Mutations in an antibody Fv modelled against a site-specific integrase

The site posed a mixed chemical problem: a largely helical surface on which tyrosines, alanines and leucines lay among acidic and basic side chains. A binder had to cover the nonpolar patches while giving the polar groups partners. The target was a site-specific integrase from Betaproteobacteria, possibly a single domain of it. All effects described here are computational, with structures and outcomes alike coming from prediction and not from an assay.

Target sequence: MTPLRQQMVDAMQVRGLAVRTQQTYVDALARMAKYYGRSPAQLDAAQIEAYMLHLSKDLRRSFSTINQVSSASRFLFRHVLD

Starting Fv: VH: EVKLEESGGGLVQPGGSMKLSCAASGFNLSQVSIDWVRQSPEKGLEWVAEIKGKEKNNAIHYAESVKGRFTVSRDDSKSSVYLQMNSLRAEDTGIYYCSGPVGYYWGQGTLVTVSA VL: QVVLTQSPGIMSASPGEKVTITCSASSSVDSMYWFQQKPGTSPKLWIYSTSNLVSGVPARFRGSGSGTSYSLTISRMEAEDAATYYCQQQSSGPRTFGGGTKLEIK

A model of the two together, with the target as the first chain:
Amino acid sequence: MTPLRQQMVDAMQVRGLAVRTQQTYVDALARMAKYYGRSPAQLDAAQIEAYMLHLSKDLRRSFSTINQVSSASRFLFRHVLD
Amino acid sequence: EVKLEESGGGLVQPGGSMKLSCAASGFNLSQVSIDWVRQSPEKGLEWVAEIKGKEKNNAIHYAESVKGRFTVSRDDSKSSVYLQMNSLRAEDTGIYYCSGPVGYYWGQGTLVTVSA
Amino acid sequence: QVVLTQSPGIMSASPGEKVTITCSASSSVDSMYWFQQKPGTSPKLWIYSTSNLVSGVPARFRGSGSGTSYSLTISRMEAEDAATYYCQQQSSGPRTFGGGTKLEIK
Repeated sequence: MTPLRQQMVDAMQVRGLAVRTQQTYVDALARMAKYYGRSPAQLDAAQIEAYMLHLSKDLRRSFSTINQVSSASRFLFRHVLD
Repeated sequence: EVKLEESGGGLVQPGGSMKLSCAASGFNLSQVSIDWVRQSPEKGLEWVAEIKGKEKNNAIHYAESVKGRFTVSRDDSKSSVYLQMNSLRAEDTGIYYCSGPVGYYWGQGTLVTVSA
Repeated sequence: QVVLTQSPGIMSASPGEKVTITCSASSSVDSMYWFQQKPGTSPKLWIYSTSNLVSGVPARFRGSGSGTSYSLTISRMEAEDAATYYCQQQSSGPRTFGGGTKLEIK
């Protein structure tokens, strides 16, 4: 487990997020990190937007899947990174 | 950062051939669709071809104007997409861009001039 | 294939003016994409899926429409907005672009 992943989990637990939601956010960020080959903490808004557009139009993923990336990214930047 | 870079353009006679390259960095190319788009004063922006990513079986589609003459391929180990252009015509003259995913990133373009 | 007709082909606007560029499709499409291009540079995705501004695009831009009728609106023209704008559909058959609208500052 990376330090960032642990910080993310700790922040979610302190805020009382459901275990399923925690796993969903961690998995969404991990897939995005694999797509770029770098930590989610190093991505900017344009890169996250491009990834969500890729999921939507290239891969035809559901709105729920895309929303998970958006929600996980907002949580990361608001509550873990500033 | 994500970067696309075209190369291989130049001057070629009608009936000739040319191969363009699109080098990608900053993302996992195997997962994305890449488009070739060209631009000329007469026609503006014109979609030429696409090659889809692995989850869509690397499917390839062509504009009618280039079908049978152009071939798209990808080499994910080199993070590159290629456009092989054969039987070139004056109307193929233009700046060729690679673009994706979904038009979000564009290279700088490479000029192809087909002239006698 | 779907033909996209942009109107006007060329226009000028003074700083502060409202600008509307239209894109008409020969048959219904699900959404419209807009690209901005300045001389000597590559096109940039400006608005995706009809109404979503790409990150970094000024809030004075707005995209709207449905079916066969779409538009890009600038609420208050600024000098940096002078460019050529292209619409594109990705919904039906081969992707197609409009002919472009060249927007100049007065």

Residues are numbered sequentially along each chain, not by an antibody scheme. Each mutant was compared with the parent sequence, the best design up to that point, which stayed the same unless a replacement is noted.

Heavy-chain Y105W enlarged a CDR-H3 tyrosine that packed against target A50. The swap was predicted to leave a much weaker binder. No reliable pose emerged to show why, although the indole may have been too bulky for this spot on the helix.

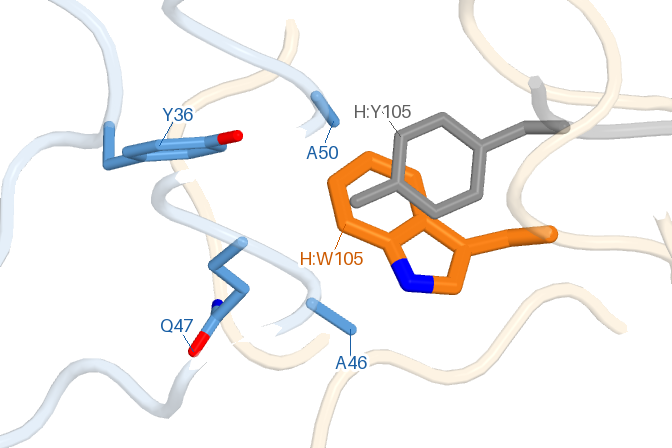
Heavy-chain Y105W near target Y36, A46, Q47 and A50, with the old side chain gray, the new one orange and the target's residues blue. Throughout, dashed lines are the polar contacts of just the one model drawn; only those that persist from model to model count as bonds in the text.

Heavy-chain Q31N+P101H+Y104F was combined with light-chain Y48A. Q31 had packed on target Y35 and P101 on target H54, while both tyrosines hydrogen-bonded to target E49. Predicted binding came out weaker than for the parent sequence. The complex could not be modelled with confidence, but removing two hydroxyl donors from one carboxylate was a plausible cost.

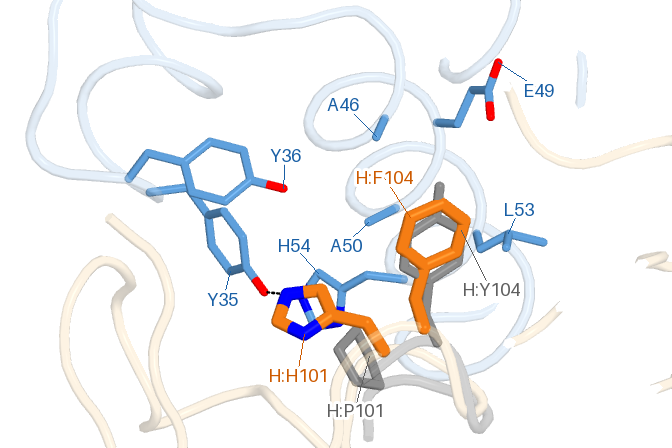
Heavy-chain Y104F and P101H with target Y35, E49, A50 and H54.

Heavy-chain F27M replaced the CDR-H1 ring that rested against target Y36. The computed result was a large loss of binding, with no dependable pose. Since the mutation stood alone, it suggested that a flexible thioether was a poor substitute for ring-to-ring packing.

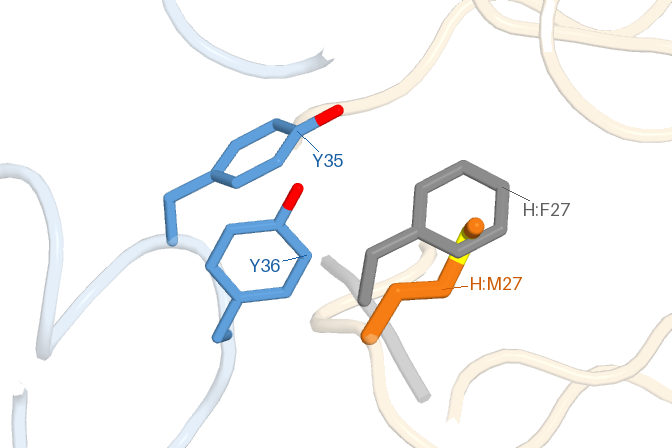
Heavy-chain F27M beside target Y35 and Y36.

Heavy-chain V32P+S33R altered a valine that packed on target Y35 and a serine that grazed target D58. The pair was predicted to be strongly affinity-reducing. Arginine might have paired with the aspartate, but no credible pose supported this, and the two mutations could not be separated.

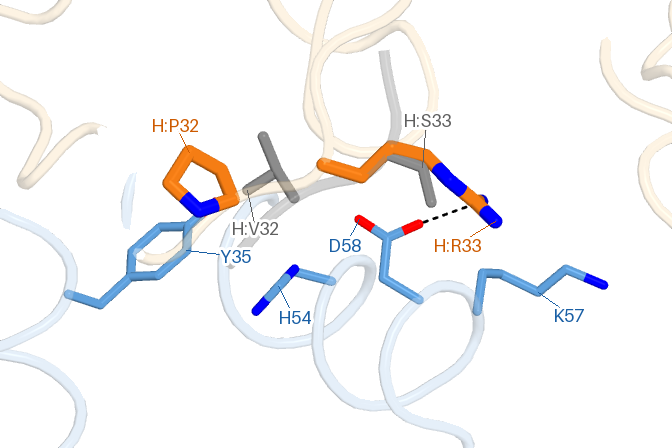
Heavy-chain V32P+S33R with target Y35, H54, K57 and D58.

Heavy-chain Y105P put proline in place of the tyrosine on target A50. This was expected to leave a far weaker binder, and its placement was uncertain. Proline removes both the aromatic ring and the backbone NH, and either loss could have unsettled the base of CDR-H3.

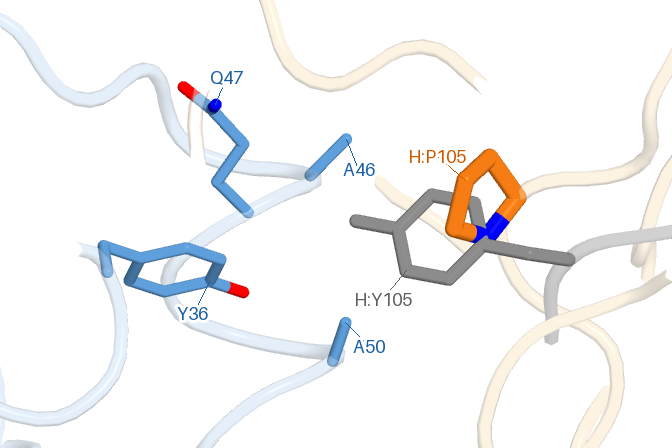
Heavy-chain Y105P near target Y36, A46, Q47 and A50.

Heavy-chain F27N+Y104H was paired with light-chain Y33Q+L53K. Besides F27 on target Y36, this changed Y104, which lay over target A46, E49 and A50 and hydrogen-bonded to the A46 backbone and to E49. The light-chain residues only brushed target K57 and E49, respectively. Modelled binding came out much weaker than the parent's. No trustworthy contacts remained to inspect, though shrinking two packed rings to more polar groups may have contributed.

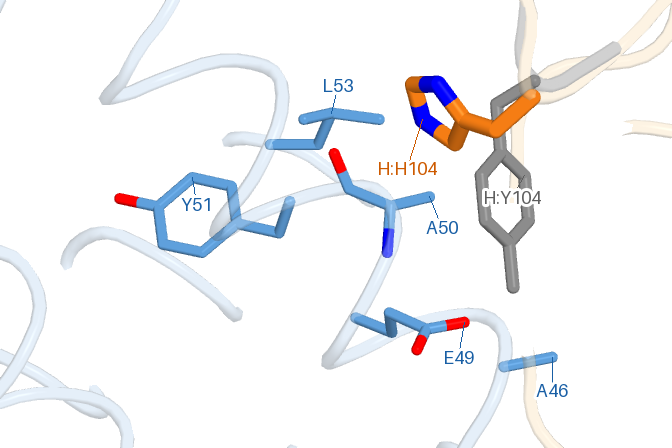
Heavy-chain Y104H, overlaid on the parent pose, with target A46, E49, A50 and L53.

Heavy-chain E55D+Y104F shortened a CDR-H2 glutamate that packed on target L59 and formed a salt bridge with target R61, and it removed the Y104 hydroxyl. The prediction was a large loss of binding, without a settled pose. Both mutations look conservative, yet either could have cost a polar bond, one through shorter reach and the other through a missing donor.

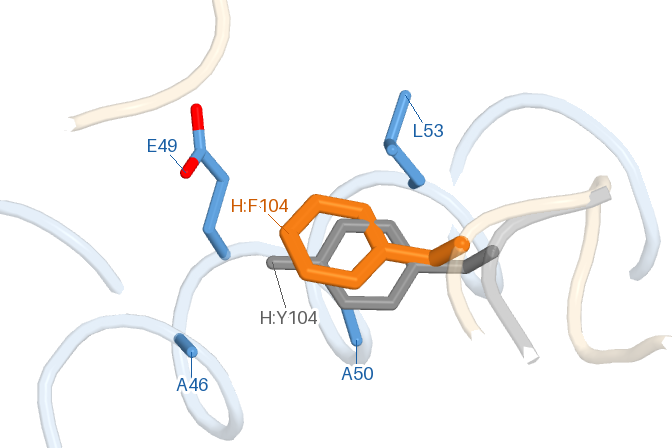
Heavy-chain Y104F with target A46, E49, A50 and L53.

Heavy-chain F27L+Y105D was joined by light-chain Y33N+Y48R. The old residues touched target Y36, A50, K57 (only lightly) and E49 with L53, respectively. The set was computed to be strongly affinity-reducing and gave no convincing pose. Any attraction between the new arginine and target E49 apparently did not offset the removal of four aromatic rings.

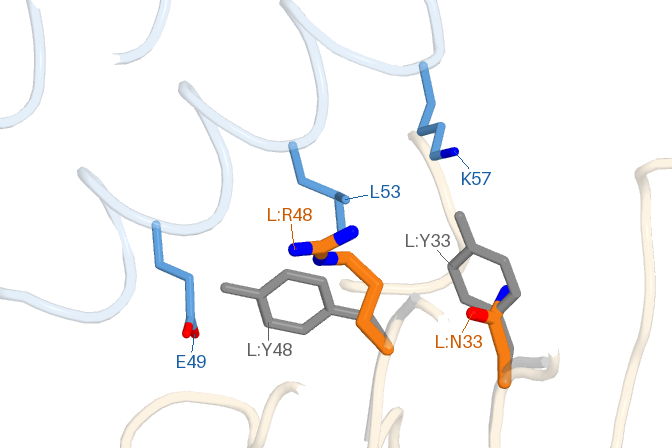
Light-chain Y33N+Y48R, overlaid on the parent pose, with target E49, L53 and K57.

Heavy-chain Y104T with light-chain V54T replaced the tyrosine spanning target A46, E49 and A50 and a valine at the margin of target E49. The exchange was predicted to leave a much weaker binder, with an unresolved interface. Threonine keeps a hydroxyl, but was probably too short to reproduce the tyrosine's bonds and packing.

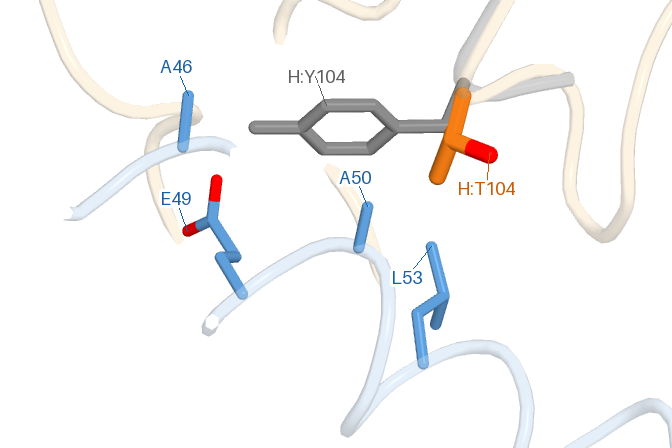
Heavy-chain Y104T, overlaid on the parent pose, with target A46, E49, A50 and L53.

Heavy-chain N28W+Y105D was combined with light-chain Y33F+S49T. N28 had packed on target Y35 and shared a backbone hydrogen bond with it, Y105 covered target A50, Y33 skimmed target K57, and S49 had no stable contact. Predicted binding came out far below the parent's. The pose was too uncertain to assign a cause, though aspartate would be a poor partner for the methyl group of target A50.

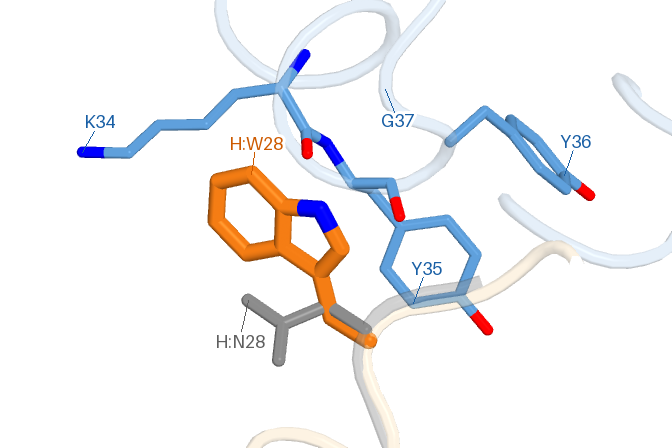
Heavy-chain N28W, overlaid on the parent pose, with target K34, Y35, Y36 and G37.

Heavy-chain Y105A with light-chain S55A trimmed the ring on target A50 and a serine that packed on target A46 and bonded through its backbone to target E49. The modelled result was a large loss of binding, with no reliable pose. Alanine could in principle keep that backbone bond, making the missing ring the likelier cause.

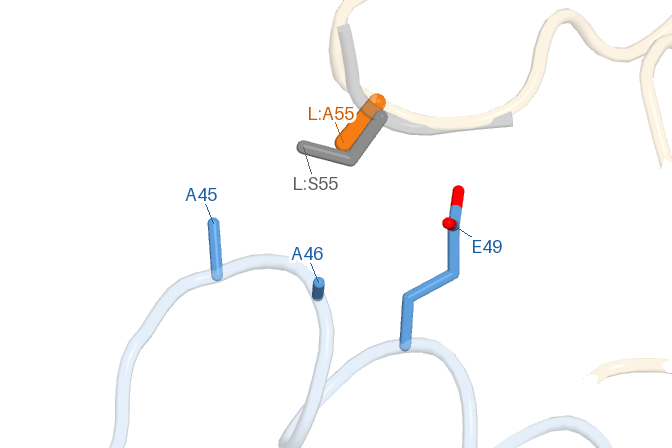
Light-chain S55A, overlaid on the parent pose, with target A45, A46 and E49.

Heavy-chain G26D+N28L+V32P+Y105F changed a glycine at the edge of target Y36, two residues on target Y35, and the tyrosine on target A50. The combination was predicted to be roughly affinity-neutral and was not kept. D26 formed a salt bridge with target R38, and F105 packed on target A46, Q47 and A50. However, L28 and P32 only grazed target Y35, heavy-chain K56 left target L59, and light-chain Y48 lost its contacts with target E49. Gains and losses may have cancelled. The result suggested that position 105 needed a six-membered ring more than a hydroxyl, and that V32P alone need not explain the earlier V32P+S33R outcome.

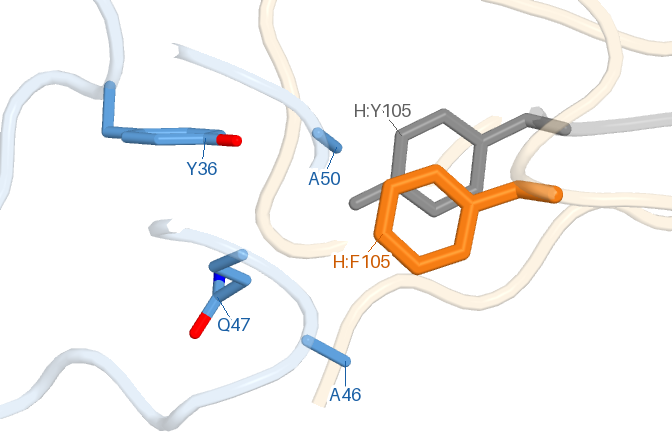
Heavy-chain Y105F near target Y36, A46, Q47 and A50.

Heavy-chain V32T+K52R replaced the valine on target Y35 and a CDR-H2 lysine with no consistent target contact. The swap was predicted to leave a much stronger binder, which became the parent sequence. T32 hydrogen-bonded to target Y35, and R52 to the backbone of target D58. Threonine adds a hydroxyl within a valine-like shape, and arginine offers more reach and more donors than lysine. Both bonds plausibly helped, but neither mutation was tested alone.

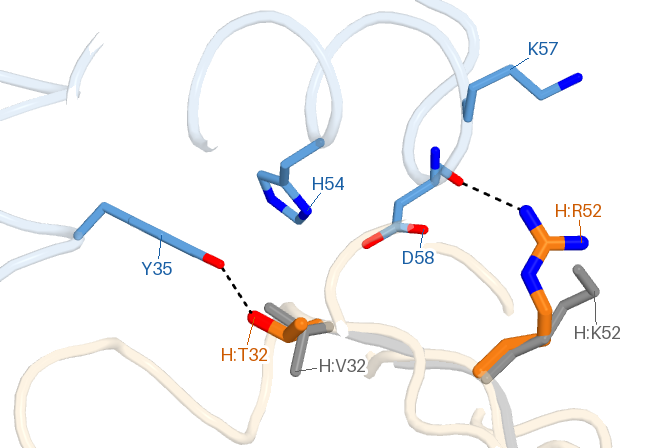
Heavy-chain V32T+K52R with target Y35, H54, K57 and D58.

Heavy-chain Q31P changed a glutamine that, in the new parent, only brushed target Y35, H54 and L59. Computed binding came out stronger, and the mutation was carried forward. P31 packed on target Y35 and H54, although heavy-chain K56 lost its contact with target L59. The compact proline ring probably suited these aromatic neighbors and may also have stiffened CDR-H1.

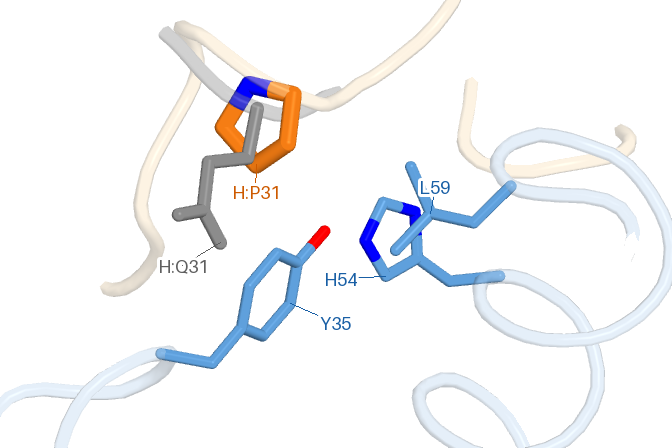
Heavy-chain Q31P with target Y35, H54 and L59.

Heavy-chain P101L+V102A+G103A was combined with light-chain G93Y. P101 had packed on target H54 and V102 on target L53 and K57, while neither glycine made steady contact. The prediction was an improvement in binding, and all four mutations were kept. L101 reached target Y35, A50 and H54, A102 retained only target K57, and A103 and Y93 made no lasting target contact. Light-chain Q90 gained packing on target K57, while heavy-chain Y104 lost its bond to the target A46 backbone. The leucine's wider nonpolar coverage was a possible explanation, but it was not isolated.

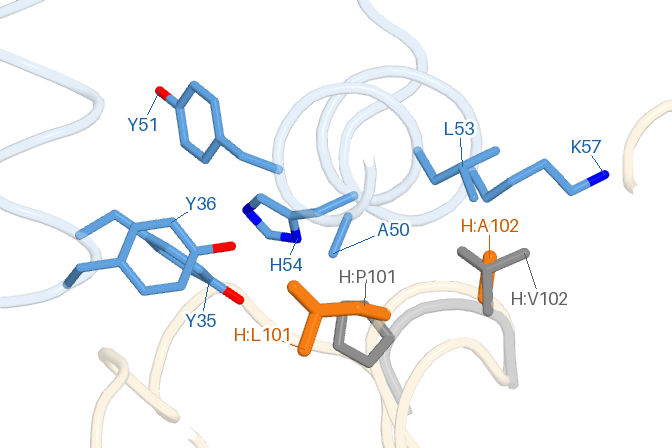
Heavy-chain P101L+V102A with target Y35, A50, L53, H54 and K57.

That mutant was the best design overall, carrying heavy-chain Q31P+V32T+K52R+P101L+V102A+G103A and light-chain G93Y. Its interface was modelled with confidence, and it was predicted to bind far better than the starting Fv.

Final Fv: VH: EVKLEESGGGLVQPGGSMKLSCAASGFNLSPTSIDWVRQSPEKGLEWVAEIRGKEKNNAIHYAESVKGRFTVSRDDSKSSVYLQMNSLRAEDTGIYYCSGLAAYYWGQGTLVTVSA VL: QVVLTQSPGIMSASPGEKVTITCSASSSVDSMYWFQQKPGTSPKLWIYSTSNLVSGVPARFRGSGSGTSYSLTISRMEAEDAATYYCQQQSSYPRTFGGGTKLEIK

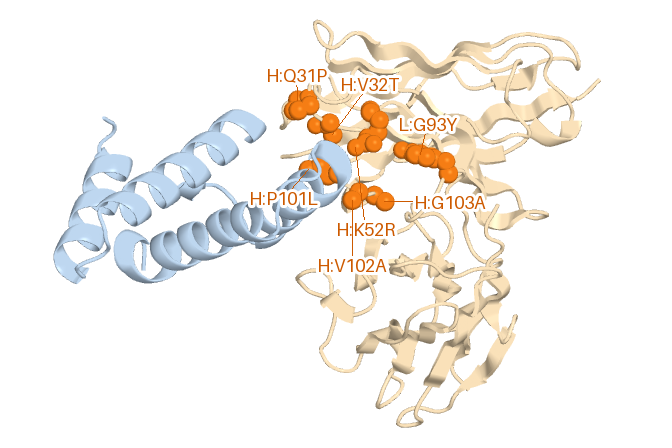
The final complex, with the target pale blue, the binder pale orange and side chains that differ from the start as orange spheres.

The predictions favored a binder that surrounded target Y35, Y36 and H54 with heavy-chain side chains: phenylalanine at 27, proline at 31, a small hydroxyl donor at 32 and, less certainly, leucine at 101, with N28 supplying a backbone bond. Along the target helix bearing E49, A50 and L53, they favored tyrosines at heavy-chain 104 and light-chain 48, both bonded to E49, and tyrosine or perhaps phenylalanine at heavy-chain 105. The target's K57 to R61 stretch was served by polar heavy-chain residues: S33 bonded to D58, R52 to the K57 and D58 backbone despite the like charge of nearby target R60, and E55 paired with R61. The predictions argued against replacing heavy-chain F27 with a nonaromatic residue or putting a bulkier, much smaller or acidic residue at heavy-chain 105. They also disfavored stripping the tyrosine hydroxyls from around target E49, although those changes were only tested alongside others.